Engineer: The target is a TerB family tellurite resistance protein from Sphingobacteriaceae, possibly a single domain of it. The site spans several helices and adjoining loops, and the binder is a nanobody.

Target: MLKRDSLTAQMQQLSHTLAKVKRLIIEDHEPKALEEVIYTLEHYYGTSQKALVAISTDVFMDQIREQAYKAEELNMLAAFLDELAGLNDDEETRKNLWAKVIALYDFIEEEFQTLSFDHIARRNILVRALGME

Starting nanobody: QLQLVESGGGLVQAGGSMRLSCAASGTISRVTVGWHRQAPGKQRELVAKIRGTSTDYDDSVKGRFTISRDNTKNTVYLQMNSLKVEDTAVYYCAAIRYAAGYHEYWGQGTQVTVSS

The predicted pose of the binder on its target:
């Protein structure tokens, strides 16, 4: 009988998958990158693009607060949502997902009282991309 | 790495039309593509951009220039009508990818010269 991986091992696997997703995007293998993102969201986070875009950012954050995720889990969720948005042709879907990414960064900073240069830099890029400069 | 190659520039008389093409080496459907221009002695300026179905234009070219995209050919076009001498510049194609980080890609430029 196989035992579940520890949280550390799970986050290492997600980090490896994220690096693979980014490499696939840069190499113009976007369909395979999308497959990896969809699988991760479904099997680790129990969600999908359809489910995510059907709810507001406020409702999404209410669900996040109820899940008691660790900071690392939220960081990886935000990263996968960010890549999902970037892989999308539809502008309204991208805006919906990027708003959730920004909300996750704000929540991580507030809830865990941490600052991340990566989150700050990415938040600024996304705000600019959304025309919220 | 995404490579961009501009074409279609040249000499045209004022009032005339010209179409610039920006051929990309890979998928552009999910990036922001823009045309910039740099006239002699001036700063490079954004002329038009396209992202998804959204387009945006500098005031100086609205109604005269049209940006469009053909995803099957990985090509972005700038249709320039009612050209003025003031439109004389080197025109650059640029693409921004927001996925997998932040990446800017630039072409080498194509000269557009409008004579009176």
């Amino acid at each position: 009988m196989l035992k579940r991986d520890s949280l550390t091992a799970q986050m290492q696997q997600l980090s490896h998958t994220l690096a693979k997703v980014k490499r696939l995007i840069i190499e113009d293998h976007e369909p395979k990158a999308l497959e990896e993102v969809i699988y991760t969201l479904e099997h680790y986070y129990g969600t999908s693009q359809k489910a995510l875009v059907a709810i507001s950012t406020d409702v999404f954050m209410d669900q996040i607060r109820e899940q008691a995720y660790k900071a690392e889990e939220l960081n990886m969720l935000a990263a996968f949502l960010d890549e999902l948005a970037g892989l999308n042709d539809d502008e309204e879907t991208r805006k919906n997902l990027w708003a959730k990414v920004i909300a996750l960064y704000d929540f991580i900073e507030e809830e865990f009282q941490t600052l991340s240069f990566d989150h700050i830099a990415r938040r600024n890029i996304l705000v600019r991309a959304l025309g919220m400069e | 790495q995404l490579q961009l190659v501009e074409s279609g520039g040249g000499l045209v008389q004022a009032g005339g039309s010209m179409r610039l093409s920006c051929a990309a080496s890979g998928t552009i459907s999910r990036v922001t593509v823009g045309w910039h221009r740099q006239a002699p002695g001036k700063q490079r300026e954004l002329v038009a951009k396209i992202r998804g179905t959204s387009t945006d234009y500098d005031d100086s070219v609205k109604g005269r220039f049209t940006i469009s995209r053909d995803n099957t050919k990985n090509t972005v076009y700038l249709q320039m009508n009612s050209l003025k001498v003031e439109d004389t510049a080197v025109y650059y194609c640029a693409a921004i990818r927001y996925a997998a980080g932040y990446h800017e890609y630039w072409g080498q430029g194509t000269q557009v010269t409008v004579s009176s």

Analyst: All structures and outcomes here are computed predictions, unverified by measurement. Numbering is sequential along each chain, without an antibody scheme. The binder's CDR3 loop lies against a largely hydrophobic surface that includes target Ile25, Trp98 and Ile125, while CDR1 and CDR2 face charged residues.

Engineer: Binder Ala99, in CDR3, rests against target Ile25 and Gly86. Is Ala99→Ser favourable or unfavourable?

Analyst: Favourable for predicted binding, so it becomes the current lead. Serine stays against Gly86 but loses Ile25 in this model. The contacts don't explain the gain.

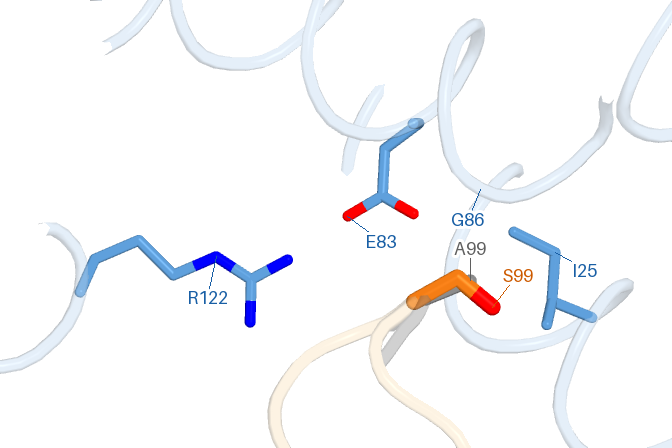
Ala99→Ser near target Ile25 and Gly86, with the old side chain gray, the new one orange and target residues blue. The close-ups each come from a single predicted structure, whose polar contacts are dashed; the description keeps to bonds found in a majority of the models.

Engineer: Binder Arg51, in CDR2, sits near the like-charged target Arg94. In CDR3, Tyr98 lies against target Trp98, Ile125 and Ala129, its backbone hydrogen-bonded to Arg122. What is expected of Arg51→Trp + Tyr98→Asp?

Analyst: Binding is likely much impaired relative to the current lead, and no reliable pose emerges. Placing a carboxylate on a hydrophobic patch is plausibly costly, though the bulky tryptophan may contribute.

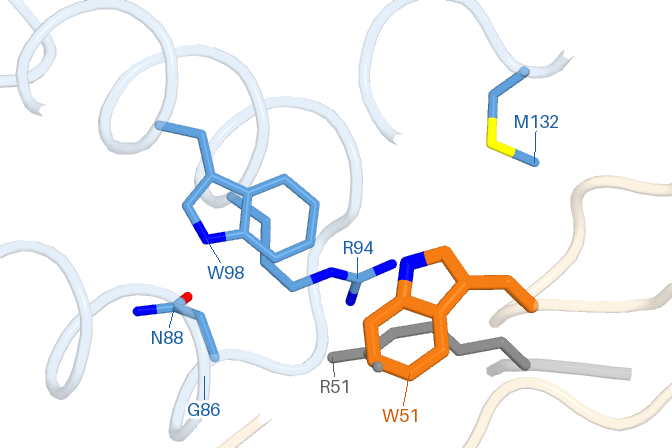
Arg51→Trp near target Asn88, Arg94 and Trp98.

Engineer: Binder Arg30, in CDR1, forms salt bridges with target Glu30 and Asp89 and a hydrogen bond to Leu87's backbone. Does Arg30→Lys + Arg51→Glu make the binder stick better?

Analyst: No, predicted binding is worse. Lys30 keeps the Glu30 bridge but loses the other bridge and the hydrogen bond. Glu51 pairs with target Arg94 but approaches target Glu91, so repulsion may offset that attraction.

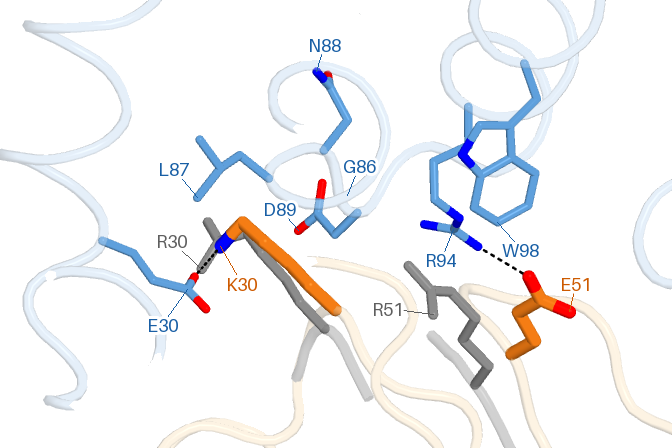
Arg30→Lys + Arg51→Glu near target Glu30, Leu87, Asp89 and Arg94.

Engineer: How does binding shift with Thr32→Asp + Arg51→Phe + Ile96→Leu? Arg51 still faces target Arg94, while Thr32 in CDR1 and Ile96 in CDR3 make no lasting contact.

Analyst: It shifts upward in the prediction, and all three substitutions carry forward. Asp32 forms a salt bridge with Arg94, Phe51 lies against target Asp89, Glu91 and Arg94, and Leu96 finds no steady partner. Replacing repulsion with charge pairing and packing probably outweighs the losses: binder Thr27's backbone bond to target Asp28, Arg30's bridge to target Asp89, and His103's contact with target Ile26.

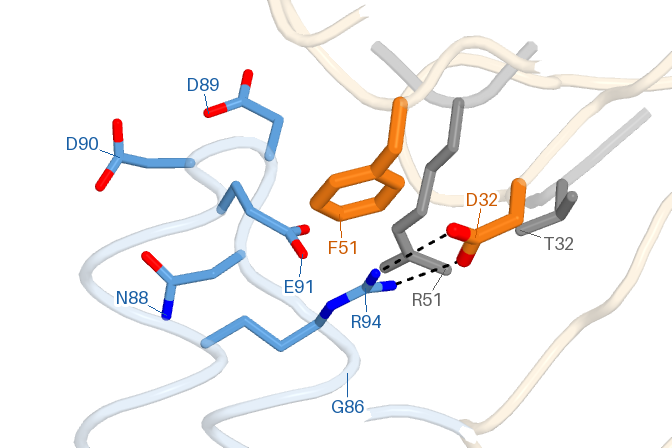
Thr32→Asp + Arg51→Phe near target Asp89, Glu91 and Arg94.

Engineer: Binder Thr27, in CDR1, hydrogen-bonds to target Asp28, while Phe51 and Tyr98 cover the target's Arg94 and Trp98 patches. Should I welcome Thr27→His + Phe51→Lys + Tyr98→Met, or worry?

Analyst: Worry: binding is predicted to worsen greatly, with no dependable pose. Two aromatic rings go and a positive charge returns beside Arg94, but this trial cannot apportion blame.

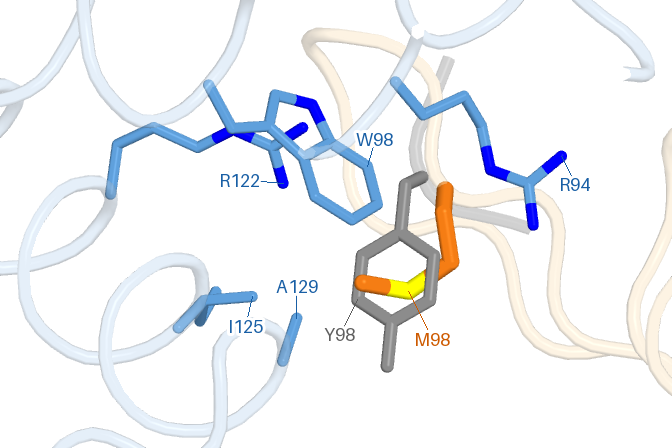
Tyr98→Met near target Trp98, Ile125 and Ala129.

Engineer: Phe51→Leu + Tyr98→Ile puts aliphatic side chains on those same patches. Favourable or unfavourable?

Analyst: Strongly unfavourable, as modelled. Leu51 has no steady contact, and Ile98 keeps target Trp98, Ile125 and Arg122 but misses Ala129. Binder Arg30 and His103 regain their lost contacts, yet Asp32 loses its salt bridge. Hydrophobicity alone seems insufficient without the rings' reach.

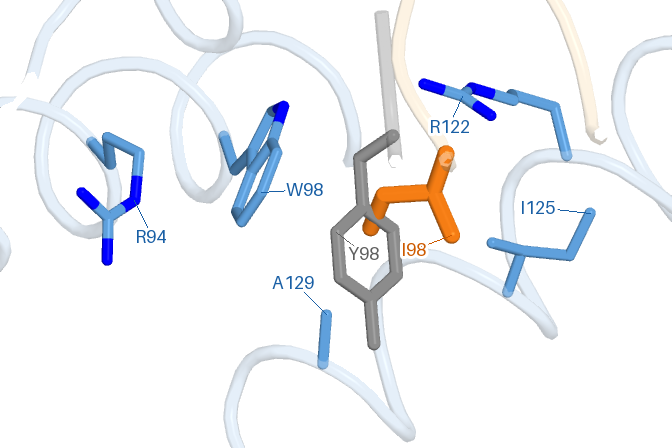
Tyr98→Ile near target Trp98, Arg122, Ile125 and Ala129.

Engineer: In the current lead, binder Ser99 touches both target Ile25 and Gly86. What is expected of Ser99→Gly?

Analyst: Binding is likely much impaired, and the nanobody cannot be placed with confidence. Glycine removes the side chain and may leave CDR3 too flexible.

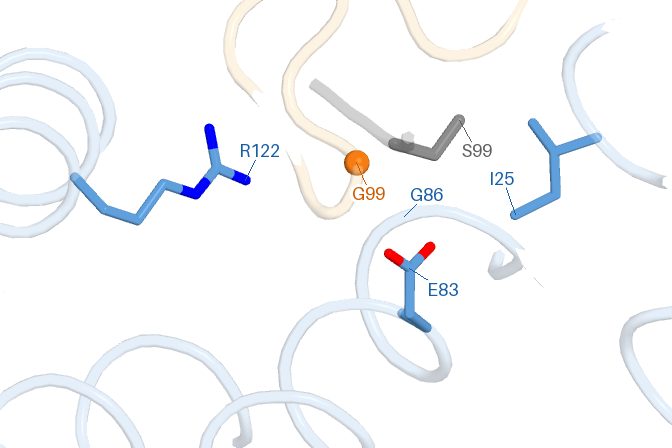
Ser99→Gly near target Ile25 and Gly86.

Engineer: Binder Asp32 pairs with target Arg94. Does Asp32→Thr improve the grip?

Analyst: No, predicted binding is far worse. Threonine only grazes Arg94. Because this substitution comes alone, it supports a substantial role for the salt bridge.

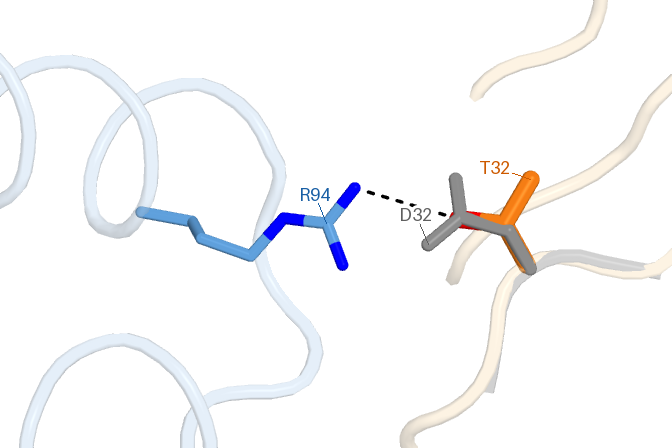
Asp32→Thr beside target Arg94.

Engineer: How does binding shift with Asp32→Thr + Ser99→Ala, which changes both the partner of target Arg94 and the residue against target Ile25 and Gly86?

Analyst: It shifts downward in the prediction. Thr32 hydrogen-bonds to Arg94, probably a poor replacement for a charge pair, and Ala99 touches Ile25 and Gly86. The drop is smaller than with Asp32→Thr alone, so serine's advantage over alanine may depend on its surroundings.

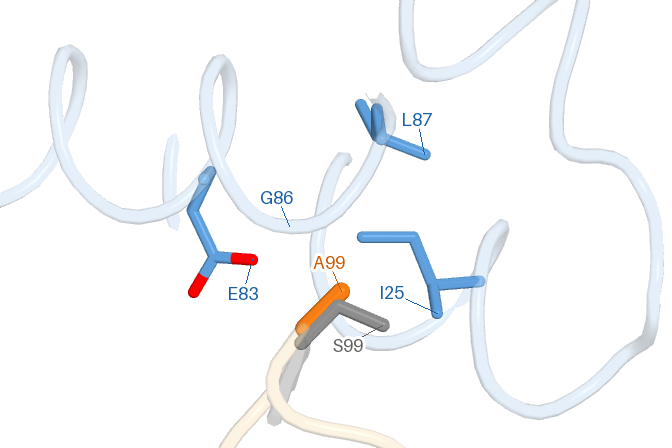
Ser99→Ala near target Ile25, Gly86 and Leu87.

Engineer: Binder Phe51 meets target Asp89, Glu91 and Arg94, and Ser99 sits by target Gly86. Should Phe51→Tyr + Ser99→Arg worry or encourage me?

Analyst: It should worry you, since binding is predicted to fall sharply. No convincing pose appears. Arginine may be too large there, though tyrosine's added hydroxyl isn't tested separately.

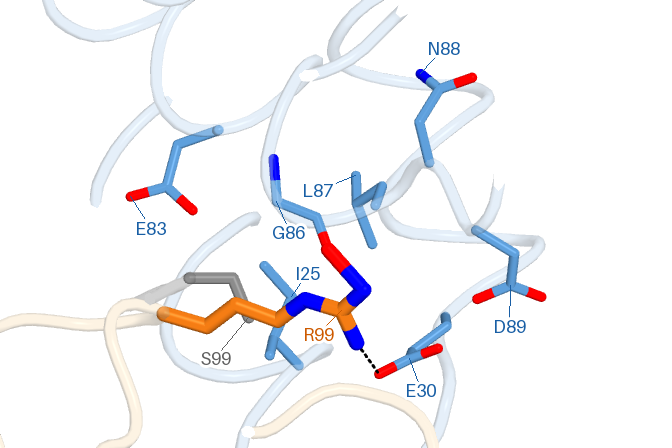
Ser99→Arg near target Ile25, Glu30 and Gly86.

Engineer: Binder Arg30 now bridges to target Glu30, bonds to Leu87's backbone and lies along Leu87, Asn88 and Asp89. Binder Leu96 has no steady partner. Is Arg30→Thr + Leu96→Ile favourable or unfavourable?

Analyst: Favourable, as computed, and both join the current lead. Thr30 hydrogen-bonds to Glu30 and nestles against it and Leu87, while Ile96 makes no lasting contact. Binder Thr27 regains its backbone bond to target Asp28 and also touches Glu30. The shorter side chain may let CDR1 settle closer, although position 96 could help indirectly.

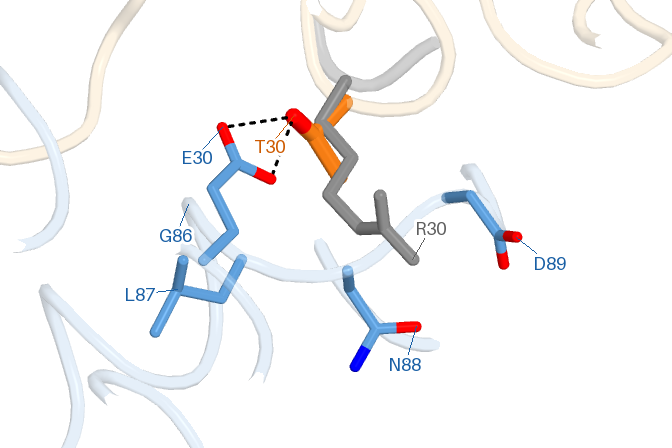
Arg30→Thr near target Glu30, Leu87 and Asp89.

Engineer: In CDR3, Ser99 touches target Ile25 and Gly86, and His103 touches target Ile26. What is expected of Ser99→Lys + His103→Met?

Analyst: Likely much weaker binding than the current lead. Lys99 adds contact with target Leu87 and a salt bridge to Glu30, but Met103 leaves Ile26, and binder Thr27 loses its hold on target Asp28 and Glu30. Lysine may disturb the fit despite its new partners.

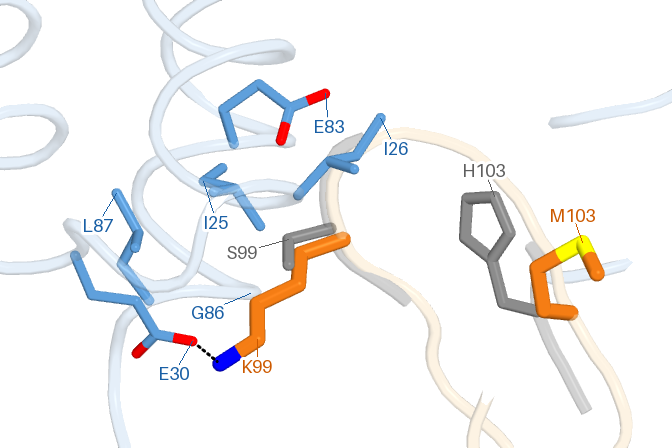
Ser99→Lys + His103→Met near target Ile25, Ile26 and Glu30.

Engineer: Binder Thr30 meets target Glu30 and Leu87, Gly52 in CDR2 brushes target Asp89, and Arg97 in CDR3 leans on target Ile25. Does Thr30→Tyr + Gly52→Thr + Arg97→Val stick better?

Analyst: No, modelled binding is far worse, with no trustworthy pose. Added bulk at 30 and 52 or lost reach at 97 could each be responsible.

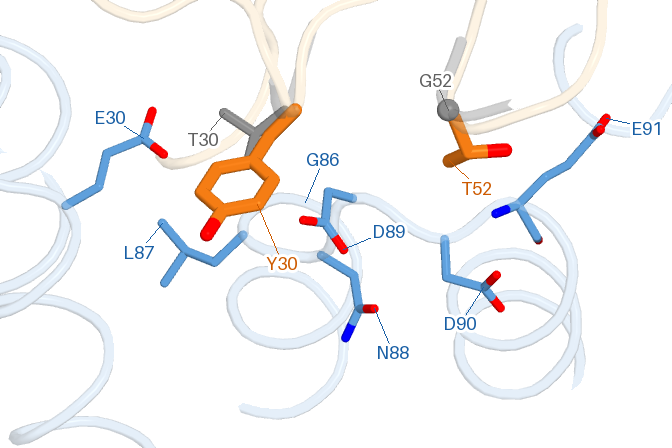
Thr30→Tyr + Gly52→Thr, laid onto the earlier design's pose, near target Glu30, Leu87 and Asp89.

Engineer: How does binding shift with Ser99→Lys alone, beside target Ile25 and Gly86?

Analyst: Steeply downward, by prediction. Lysine keeps both contacts, bridges to target Glu30 and hydrogen-bonds to Gly86's backbone, while binder Phe51 loses touch with target Asp90. These contacts don't explain so large a drop; crowding or the cost of burying a charge might.

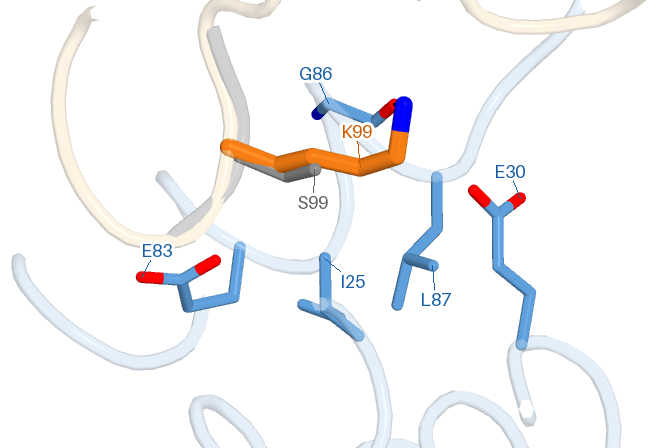
Ser99→Lys near target Ile25, Glu30 and Gly86.

Engineer: And Ser99→Arg alone, against the same target residues: cause for hope or concern?

Analyst: Concern, as binding is predicted to worsen greatly and no reliable pose emerges. Together with lysine, this suggests the spot cannot comfortably hold a long, positive side chain.

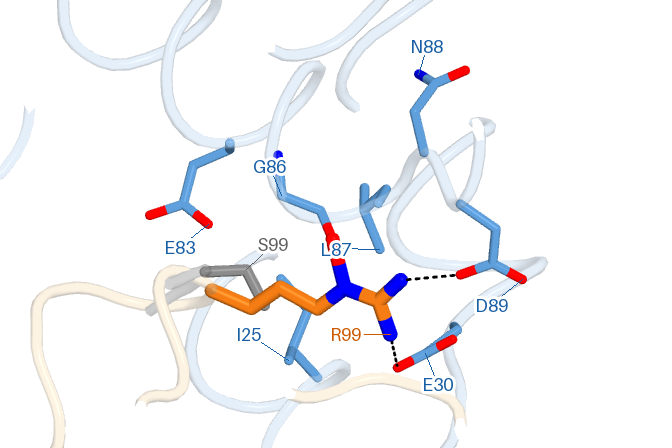
Ser99→Arg near target Ile25, Glu83 and Gly86.

Engineer: Which design ranks best overall?

Analyst: The one carrying Arg30→Thr + Thr32→Asp + Arg51→Phe + Ala99→Ser, with position 96 back to isoleucine. It is predicted to bind far better than the start, with a confidently modelled interface.

Its sequence: QLQLVESGGGLVQAGGSMRLSCAASGTISTVDVGWHRQAPGKQRELVAKIFGTSTDYDDSVKGRFTISRDNTKNTVYLQMNSLKVEDTAVYYCAAIRYSAGYHEYWGQGTQVTVSS

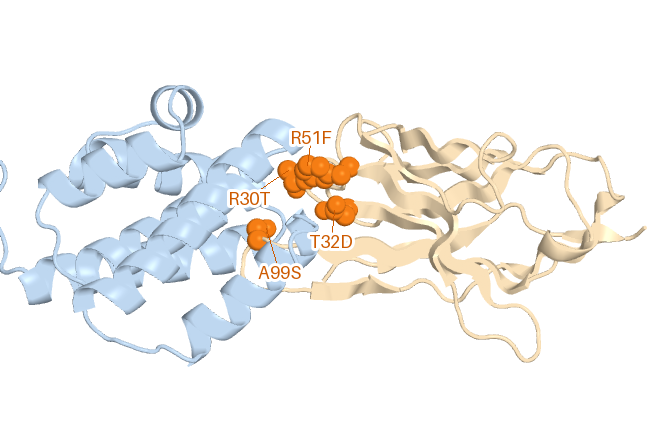
The final complex, with the target pale blue, the binder pale orange and side chains that differ from the start as orange spheres.

Engineer: What does this target want from a binder?

Analyst: Around target Arg94, the predictions favour aspartate at binder position 32 and phenylalanine at 51. Beside target Asp28 and Glu30, they favour compact hydrogen-bonding threonines at binder 27 and 30. In CDR3, they favour Tyr98 across target Trp98, Ile125 and Ala129, followed by a small serine at 99. Binder Ala100 and Gly101 add backbone bonds to target Glu83 and Arg122, respectively.

The evidence is cleanest at binder 32 and 99, the only positions changed alone. The predictions argue against removing the negative charge at 32, against glycine, lysine or arginine at 99 and, less directly, against giving up the rings at 51 and 98.